Engineer: The target is a DUF559 domain-containing protein from Devosia: MPPAEARLWNYLRSLKEQGFRFRRQVQLGPYYVDFGCHHPKLVIEVDGETHFTPEAIAYDNRRSELIRREGYRIARYSNLDIRDNLEGVATHLAAVLAALPPPLIPPHKGEGDDGTAASAATGF

The starting nanobody is: QVQLVESGGGSVQAGGSLRLSCAASGQTSSIDAFGWFRQAPGKEREGVAALGATVGPTYYADSVKGRFTVSLDNAKNTVYLQMNSLKPEDTALYYCAASVYYITFSFSGSGYDYWGQGTQVTVSA

Modelled complex:
Amino acid sequence: MPPAEARLWNYLRSLKEQGFRFRRQVQLGPYYVDFGCHHPKLVIEVDGETHFTPEAIAYDNRRSELIRREGYRIARYSNLDIRDNLEGVATHLAAVLAALPPPLIPPHKGEGDDGTAASAATGF
Amino acid sequence: QVQLVESGGGSVQAGGSLRLSCAASGQTSSIDAFGWFRQAPGKEREGVAALGATVGPTYYADSVKGRFTVSLDNAKNTVYLQMNSLKPEDTALYYCAASVYYITFSFSGSGYDYWGQGTQVTVSA
Repeated sequence: MPPAEARLWNYLRSLKEQGFRFRRQVQLGPYYVDFGCHHPKLVIEVDGETHFTPEAIAYDNRRSELIRREGYRIARYSNLDIRDNLEGVATHLAAVLAALPPPLIPPHKGEGDDGTAASAATGF
Repeated sequence: QVQLVESGGGSVQAGGSLRLSCAASGQTSSIDAFGWFRQAPGKEREGVAALGATVGPTYYADSVKGRFTVSLDNAKNTVYLQMNSLKPEDTALYYCAASVYYITFSFSGSGYDYWGQGTQVTVSA
């Protein structure tokens, strides 16, 4: 794994203690993404260069449309920013995660029917 | 396809204020991030401010923190850059940029797919 991607991955793994479970090389339809989290639905990609041809731009747009139709948002960070300013990238990502819908809490096995203060939302 | 048109540039004396506008048109509902950039003659283009269109924080370059404010009017699809306490070093061509489908943070301009033509800001001593 390239050094910039390894640095980002180590940070993402540390977020598990806050309830965010990222995975590497996640498949979404016919596409693979660098990192993905299901709750909240967030894709994170390391982007090394801009797209230079109309065909490459069109391909990236179709891929991104599919990912968004699956309910995911996409965050992209450059190799240079990850290498040279990981602290800024991490701060930005934390703000993105805080602004997205919070993770759904699965119902407790023995307490799912306790309806008083319990949230009605389940999803995982 | 998104089009961006900047306006509001001009000449002011040091200490003055200007407000730049960036009007977005086209498929604006797909925009996830805006940025303001500037390029002085003989210098590389640099990021000034970045703002999420729906989610994500606002960021400023250190050289403009406390003097510049970026905001978004969703009803008008217009991003503003309020520039106060202007300095001669702020003289540059100012660009608006947008990212479609991606929440991004970059002062190099990487990740922004759509760019305006720029509006000139000139600050005299």

How does it sit?

Analyst: Every structure and outcome here is computed, and none is measured. Numbering runs sequentially along each chain, without an antibody scheme. The binder's CDR3 lies along a target strand, its Ile103 forming backbone hydrogen bonds with target Ile74 and Arg76. CDR2 rests against the target helix carrying His92 and Ala95, while Asp32 in CDR1 forms salt bridges with target Arg68 and Arg73.

Engineer: Call the best design so far the template. What does Ser108Gly in CDR3 do to it?

Analyst: It ranks worse and is dropped. The serine has no consistent target contact and the variant has no reliable placement, so contacts don't explain this. Glycine may make the loop too flexible.

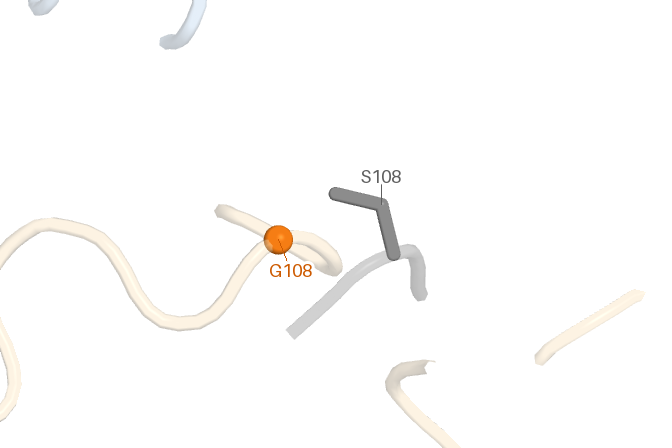
Ser108Gly, with the old side chain gray and the new residue orange; target residues, blue in these close-ups, are too distant to appear here. Throughout, dashed lines are the polar contacts of just the one model drawn; a bond that most other predictions lack is treated as absent in the text.

Engineer: And Ser110Ala, further along the loop?

Analyst: Predicted affinity is essentially unchanged, and the template keeps serine. It only grazes target Ser78, and alanine makes no lasting contact, suggesting that the hydroxyl contributes little.

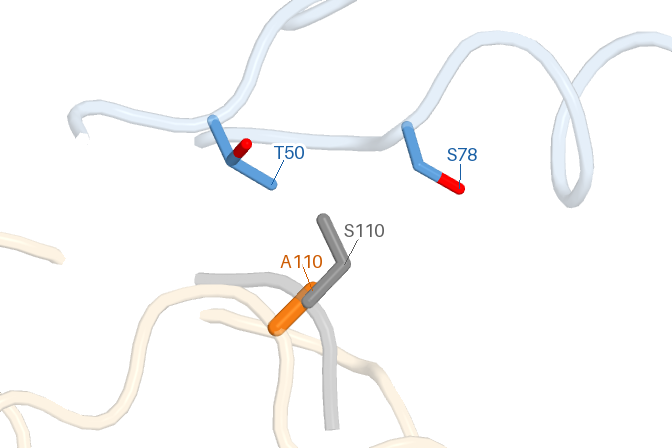
Ser110Ala with target Thr50 and Ser78.

Engineer: What about Phe105Lys, also in CDR3?

Analyst: By the model, this variant is far less likely to bind. Phenylalanine lies against target His92, whereas with lysine the binder cannot be placed with confidence. A flexible, charged chain is probably a poor replacement for the ring's flat surface, so phenylalanine stays.

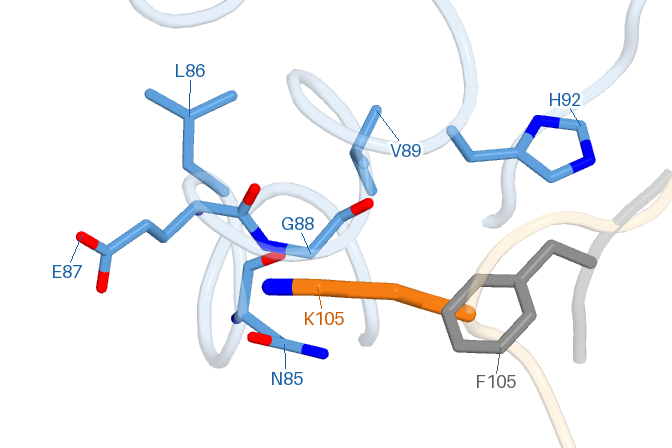
Phe105Lys, overlaid on the template's pose, near target Gly88, Val89 and His92.

Engineer: How does Tyr59Leu in CDR2 fare?

Analyst: It is predicted to bind far more tightly and becomes the template. Leucine still rests on target His92, though tyrosine's hydrogen bond to that residue's backbone is gone. Elsewhere, binder Phe105 reaches target Gly88 and binder Ser106 gains a hydrogen bond to target Asp81, while binder Val55 leaves target Ala99. The smaller side chain may let CDR3 settle more closely.

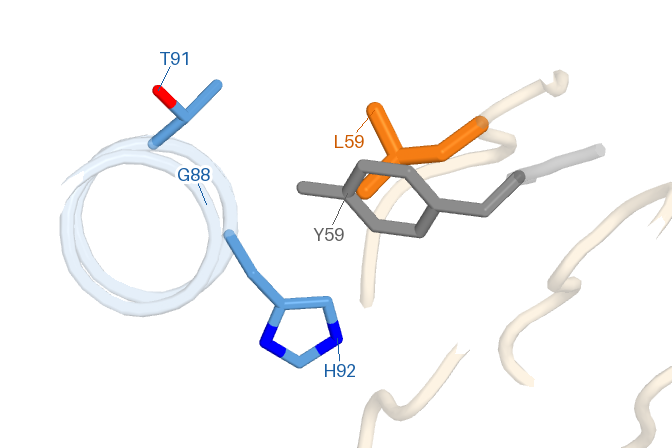
Tyr59Leu with target Gly88, Thr91 and His92.

Engineer: What happens with Tyr102Met in CDR3?

Analyst: That substitution is expected to reduce affinity and isn't kept. Both residues lean on target Ile74 and Arg76, so the contacts offer no clear reason. A rigid ring may fit there better than a flexible chain.

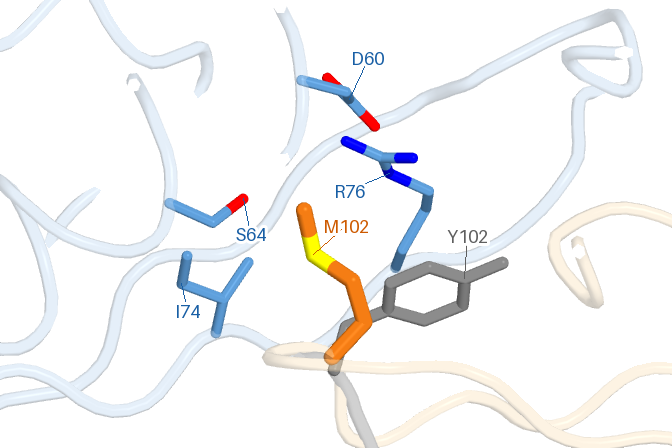
Tyr102Met with target Asp60, Ser64, Ile74 and Arg76.

Engineer: And Asp32Lys in CDR1?

Analyst: It is predicted to destabilize the complex greatly, so aspartate remains. The negative charge that pairs with target Arg68 and Arg73 becomes positive, and no dependable pose emerges. Repulsion in place of two salt bridges is the likely cause.

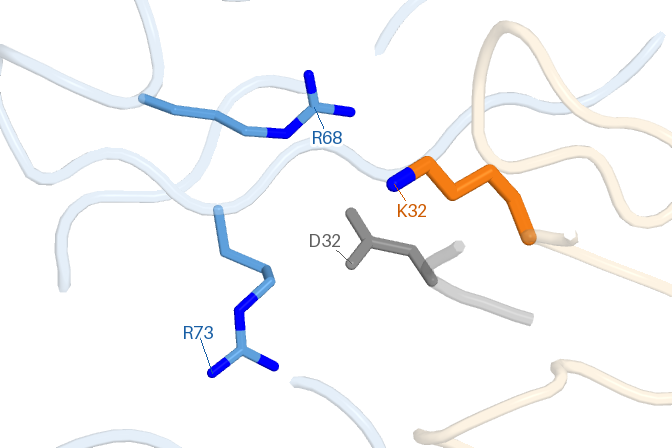
Asp32Lys with target Arg68 and Arg73.

Engineer: Back in CDR3, what does Ser108Ala give?

Analyst: Binding is predicted to be weaker, and serine stays. Either residue only brushes target Asp81, and binder Tyr102 actually gains hydrogen bonds to target Asp60, Ser64 and Arg76, leaving the decline unexplained. Since glycine and alanine both lack the hydroxyl, that group may matter.

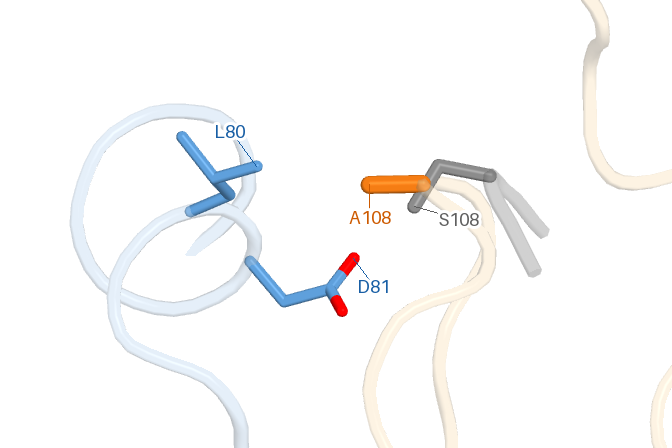
Ser108Ala with target Leu80 and Asp81.

Engineer: How about Pro57Trp in CDR2?

Analyst: This trial ranks worse than the template, which stands. Tryptophan keeps proline's contacts with target His92 and Ala95 and adds Val96, but the binder shifts and its Ser106 loses the hydrogen bond to target Asp81. Making room for the large ring seems to cost more than it gains.

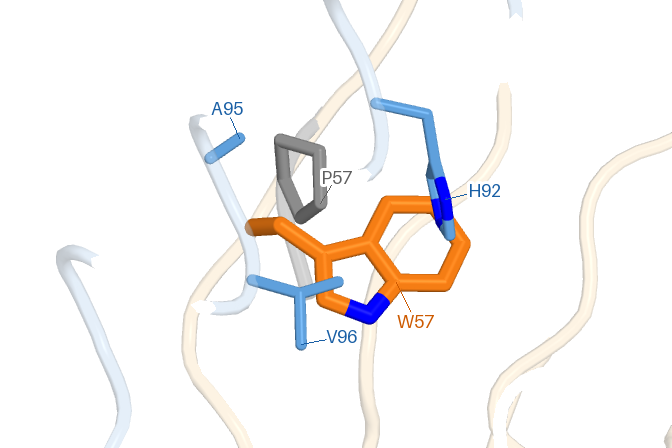
Pro57Trp with target His92, Ala95 and Val96.

Engineer: What does Ile103Phe do in CDR3?

Analyst: It is expected to enhance affinity and is carried forward. Phenylalanine preserves the backbone pairing and the packing against target Arg73, Ala75 and Val96, and also reaches Leu100. It plausibly fills the space between strand and helix more fully. Binder Thr104 gains a backbone hydrogen bond to target His92, and binder Phe105 meets target Val89. In CDR2, Val55 trades target Leu100 for Ala99, and Thr54 loses its hydrogen bond to target Arg73.

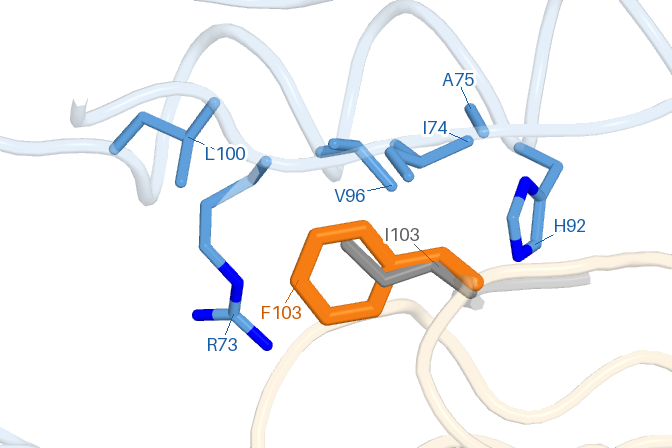
Ile103Phe with target Arg73, Ala75, Val96 and Leu100.

Engineer: And Tyr101Leu, in the same loop?

Analyst: The model makes it much less likely to bind, so it is discarded. Tyrosine lies across target Asn61, Ser64, Glu65 and Arg68, hydrogen bonding to Glu65, while the leucine variant finds no convincing placement. A purely hydrophobic side chain probably suits this polar helix face poorly.

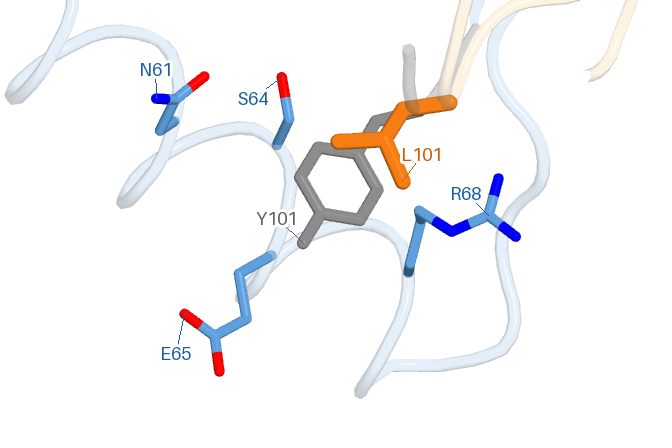
Tyr101Leu with target Asn61, Ser64, Glu65 and Arg68.

Engineer: What comes of Pro57Leu in CDR2?

Analyst: It ranks far worse, and proline is retained. Leucine still touches target His92 and Ala95, but the pose moves. Binder Asp32 loses its salt bridge to target Arg68, and packing on target Ala99 and Leu80 goes, although hydrogen bonds to target Ser64 and Asp47 appear. Both replacements displace the binder, suggesting that compact, rigid proline sets how it sits.

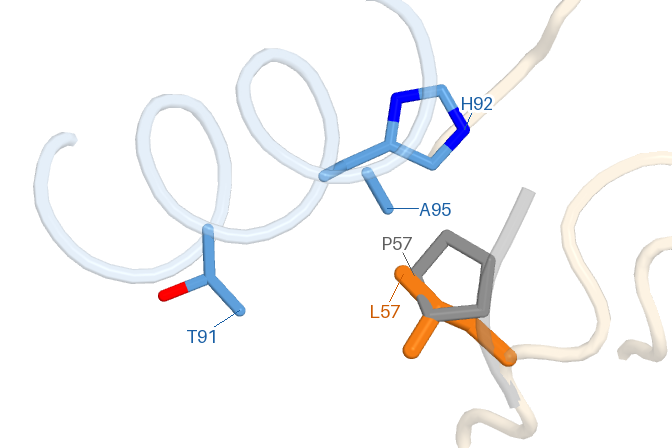
Pro57Leu with target Thr91, His92 and Ala95.

Engineer: How does Tyr101Asn in CDR3 compare?

Analyst: It is predicted to stabilize the complex and joins the template. Asparagine gives up tyrosine's packing and its bond to target Glu65, only skimming target Asn61, Ser64, Arg68 and Ile74, so contacts don't account for the gain. Given the leucine result, a small polar residue may be the easiest to accommodate here.

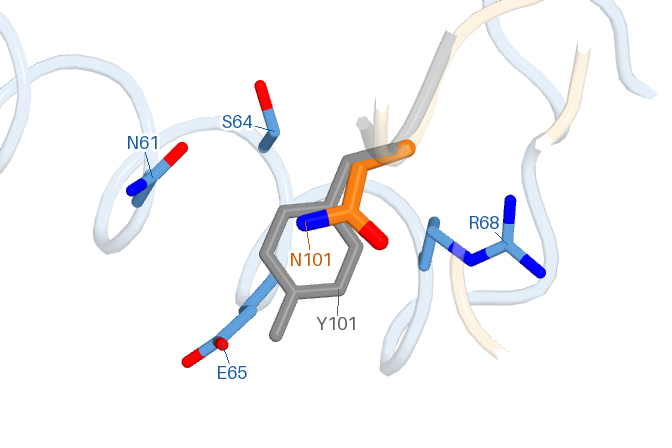
Tyr101Asn with target Asn61, Ser64, Glu65 and Arg68.

Engineer: And Thr104Leu, in the middle of that loop?

Analyst: Expected affinity falls sharply, so threonine stays. Leucine keeps the backbone bond to target His92 but has no hydroxyl to bond with the backbone of target Arg76. The binder shifts, losing contacts with target Leu80, Asp81 and Ala95 while its Tyr102 and Phe105 gain others. The hydroxyl probably helps align the loop with the strand.

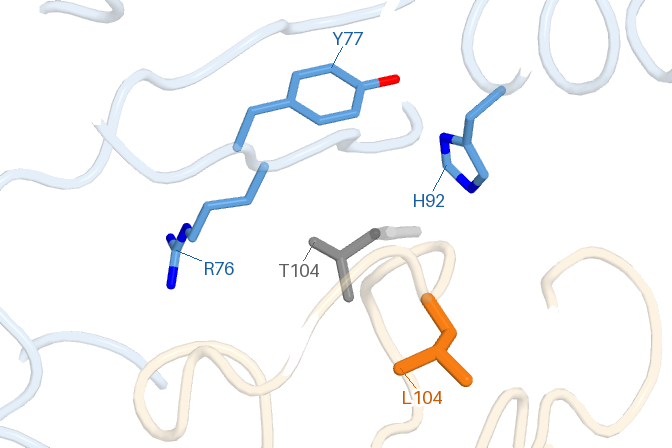
Thr104Leu with target Arg76, Tyr77 and His92.

Engineer: What about nearby Tyr102Trp?

Analyst: This variant is predicted to bind far more weakly and is set aside. Tryptophan touches target Ile74 and Arg76 as tyrosine does, and the lost contact between binder Val55 and target Val96 hardly explains so large a drop. Together with methionine, it suggests that the site prefers tyrosine's particular shape or its hydroxyl.

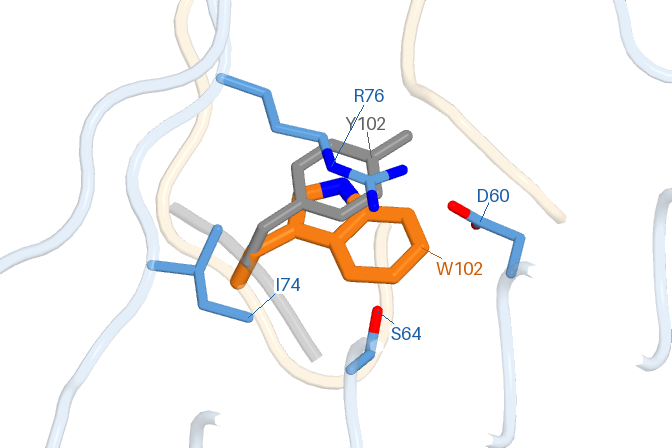
Tyr102Trp with target Asp60, Ser64, Ile74 and Arg76.

Engineer: And Ser106Asn, also in CDR3?

Analyst: It is predicted to destabilize the complex severely, leaving the template as it is. Serine hydrogen bonds to target Asp81, whereas asparagine makes only glancing contact with Asp81 and Ser78. Binder Thr104 loses its bond to target His92 and binder Ser108 leaves target Leu80, though binder Ser110 gains a bond to target Asp47. The longer amide apparently cannot reproduce serine's geometry.

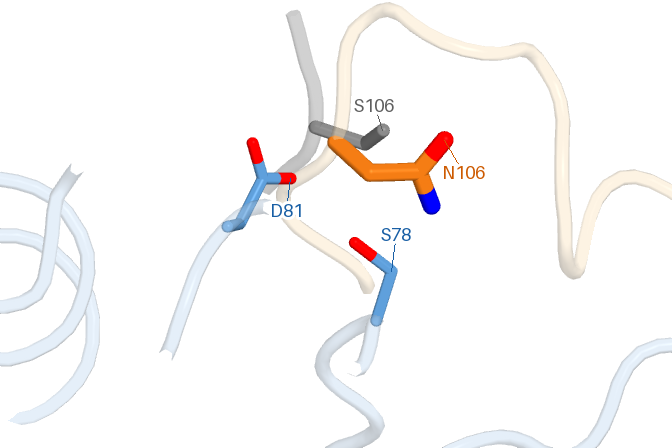
Ser106Asn with target Ser78 and Asp81.

Engineer: Which design is best overall?

Analyst: The one carrying Tyr59Leu, Ile103Phe and Tyr101Asn ranks far better than the start, with a confidently predicted interface. Its sequence is: QVQLVESGGGSVQAGGSLRLSCAASGQTSSIDAFGWFRQAPGKEREGVAALGATVGPTLYADSVKGRFTVSLDNAKNTVYLQMNSLKPEDTALYYCAASVNYFTFSFSGSGYDYWGQGTQVTVSA

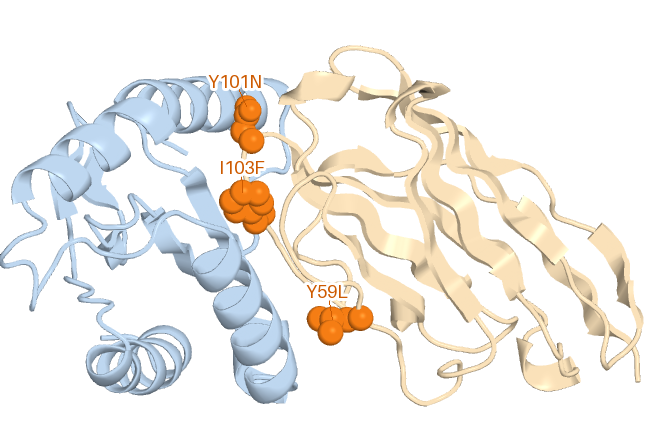
The final complex, with the target pale blue, the binder pale orange and the side chains of binder Leu59, Asn101 and Phe103 as orange spheres.

Engineer: So what does this target want from a binder?

Analyst: The predictions favor a CDR3 that pairs with the target strand at Ile74 and Arg76. On the binder, that means tyrosine at 102, threonine's hydroxyl at 104, and phenylalanines at 103 and 105 against the neighboring helix. Serines at 106 and 108 supply hydrogen bonds to target Asp81, and an acidic residue at 32 meets target Arg68 and Arg73. In CDR2, Val55, Pro57 and Leu59 offer modestly sized nonpolar side chains, while position 101 does best with small, polar asparagine.

The predictions argue against lysine at 32 or 105, leucine at 101, extra bulk at 57 or 106, methionine or tryptophan at 102, and losing the hydroxyl at 104 or 108.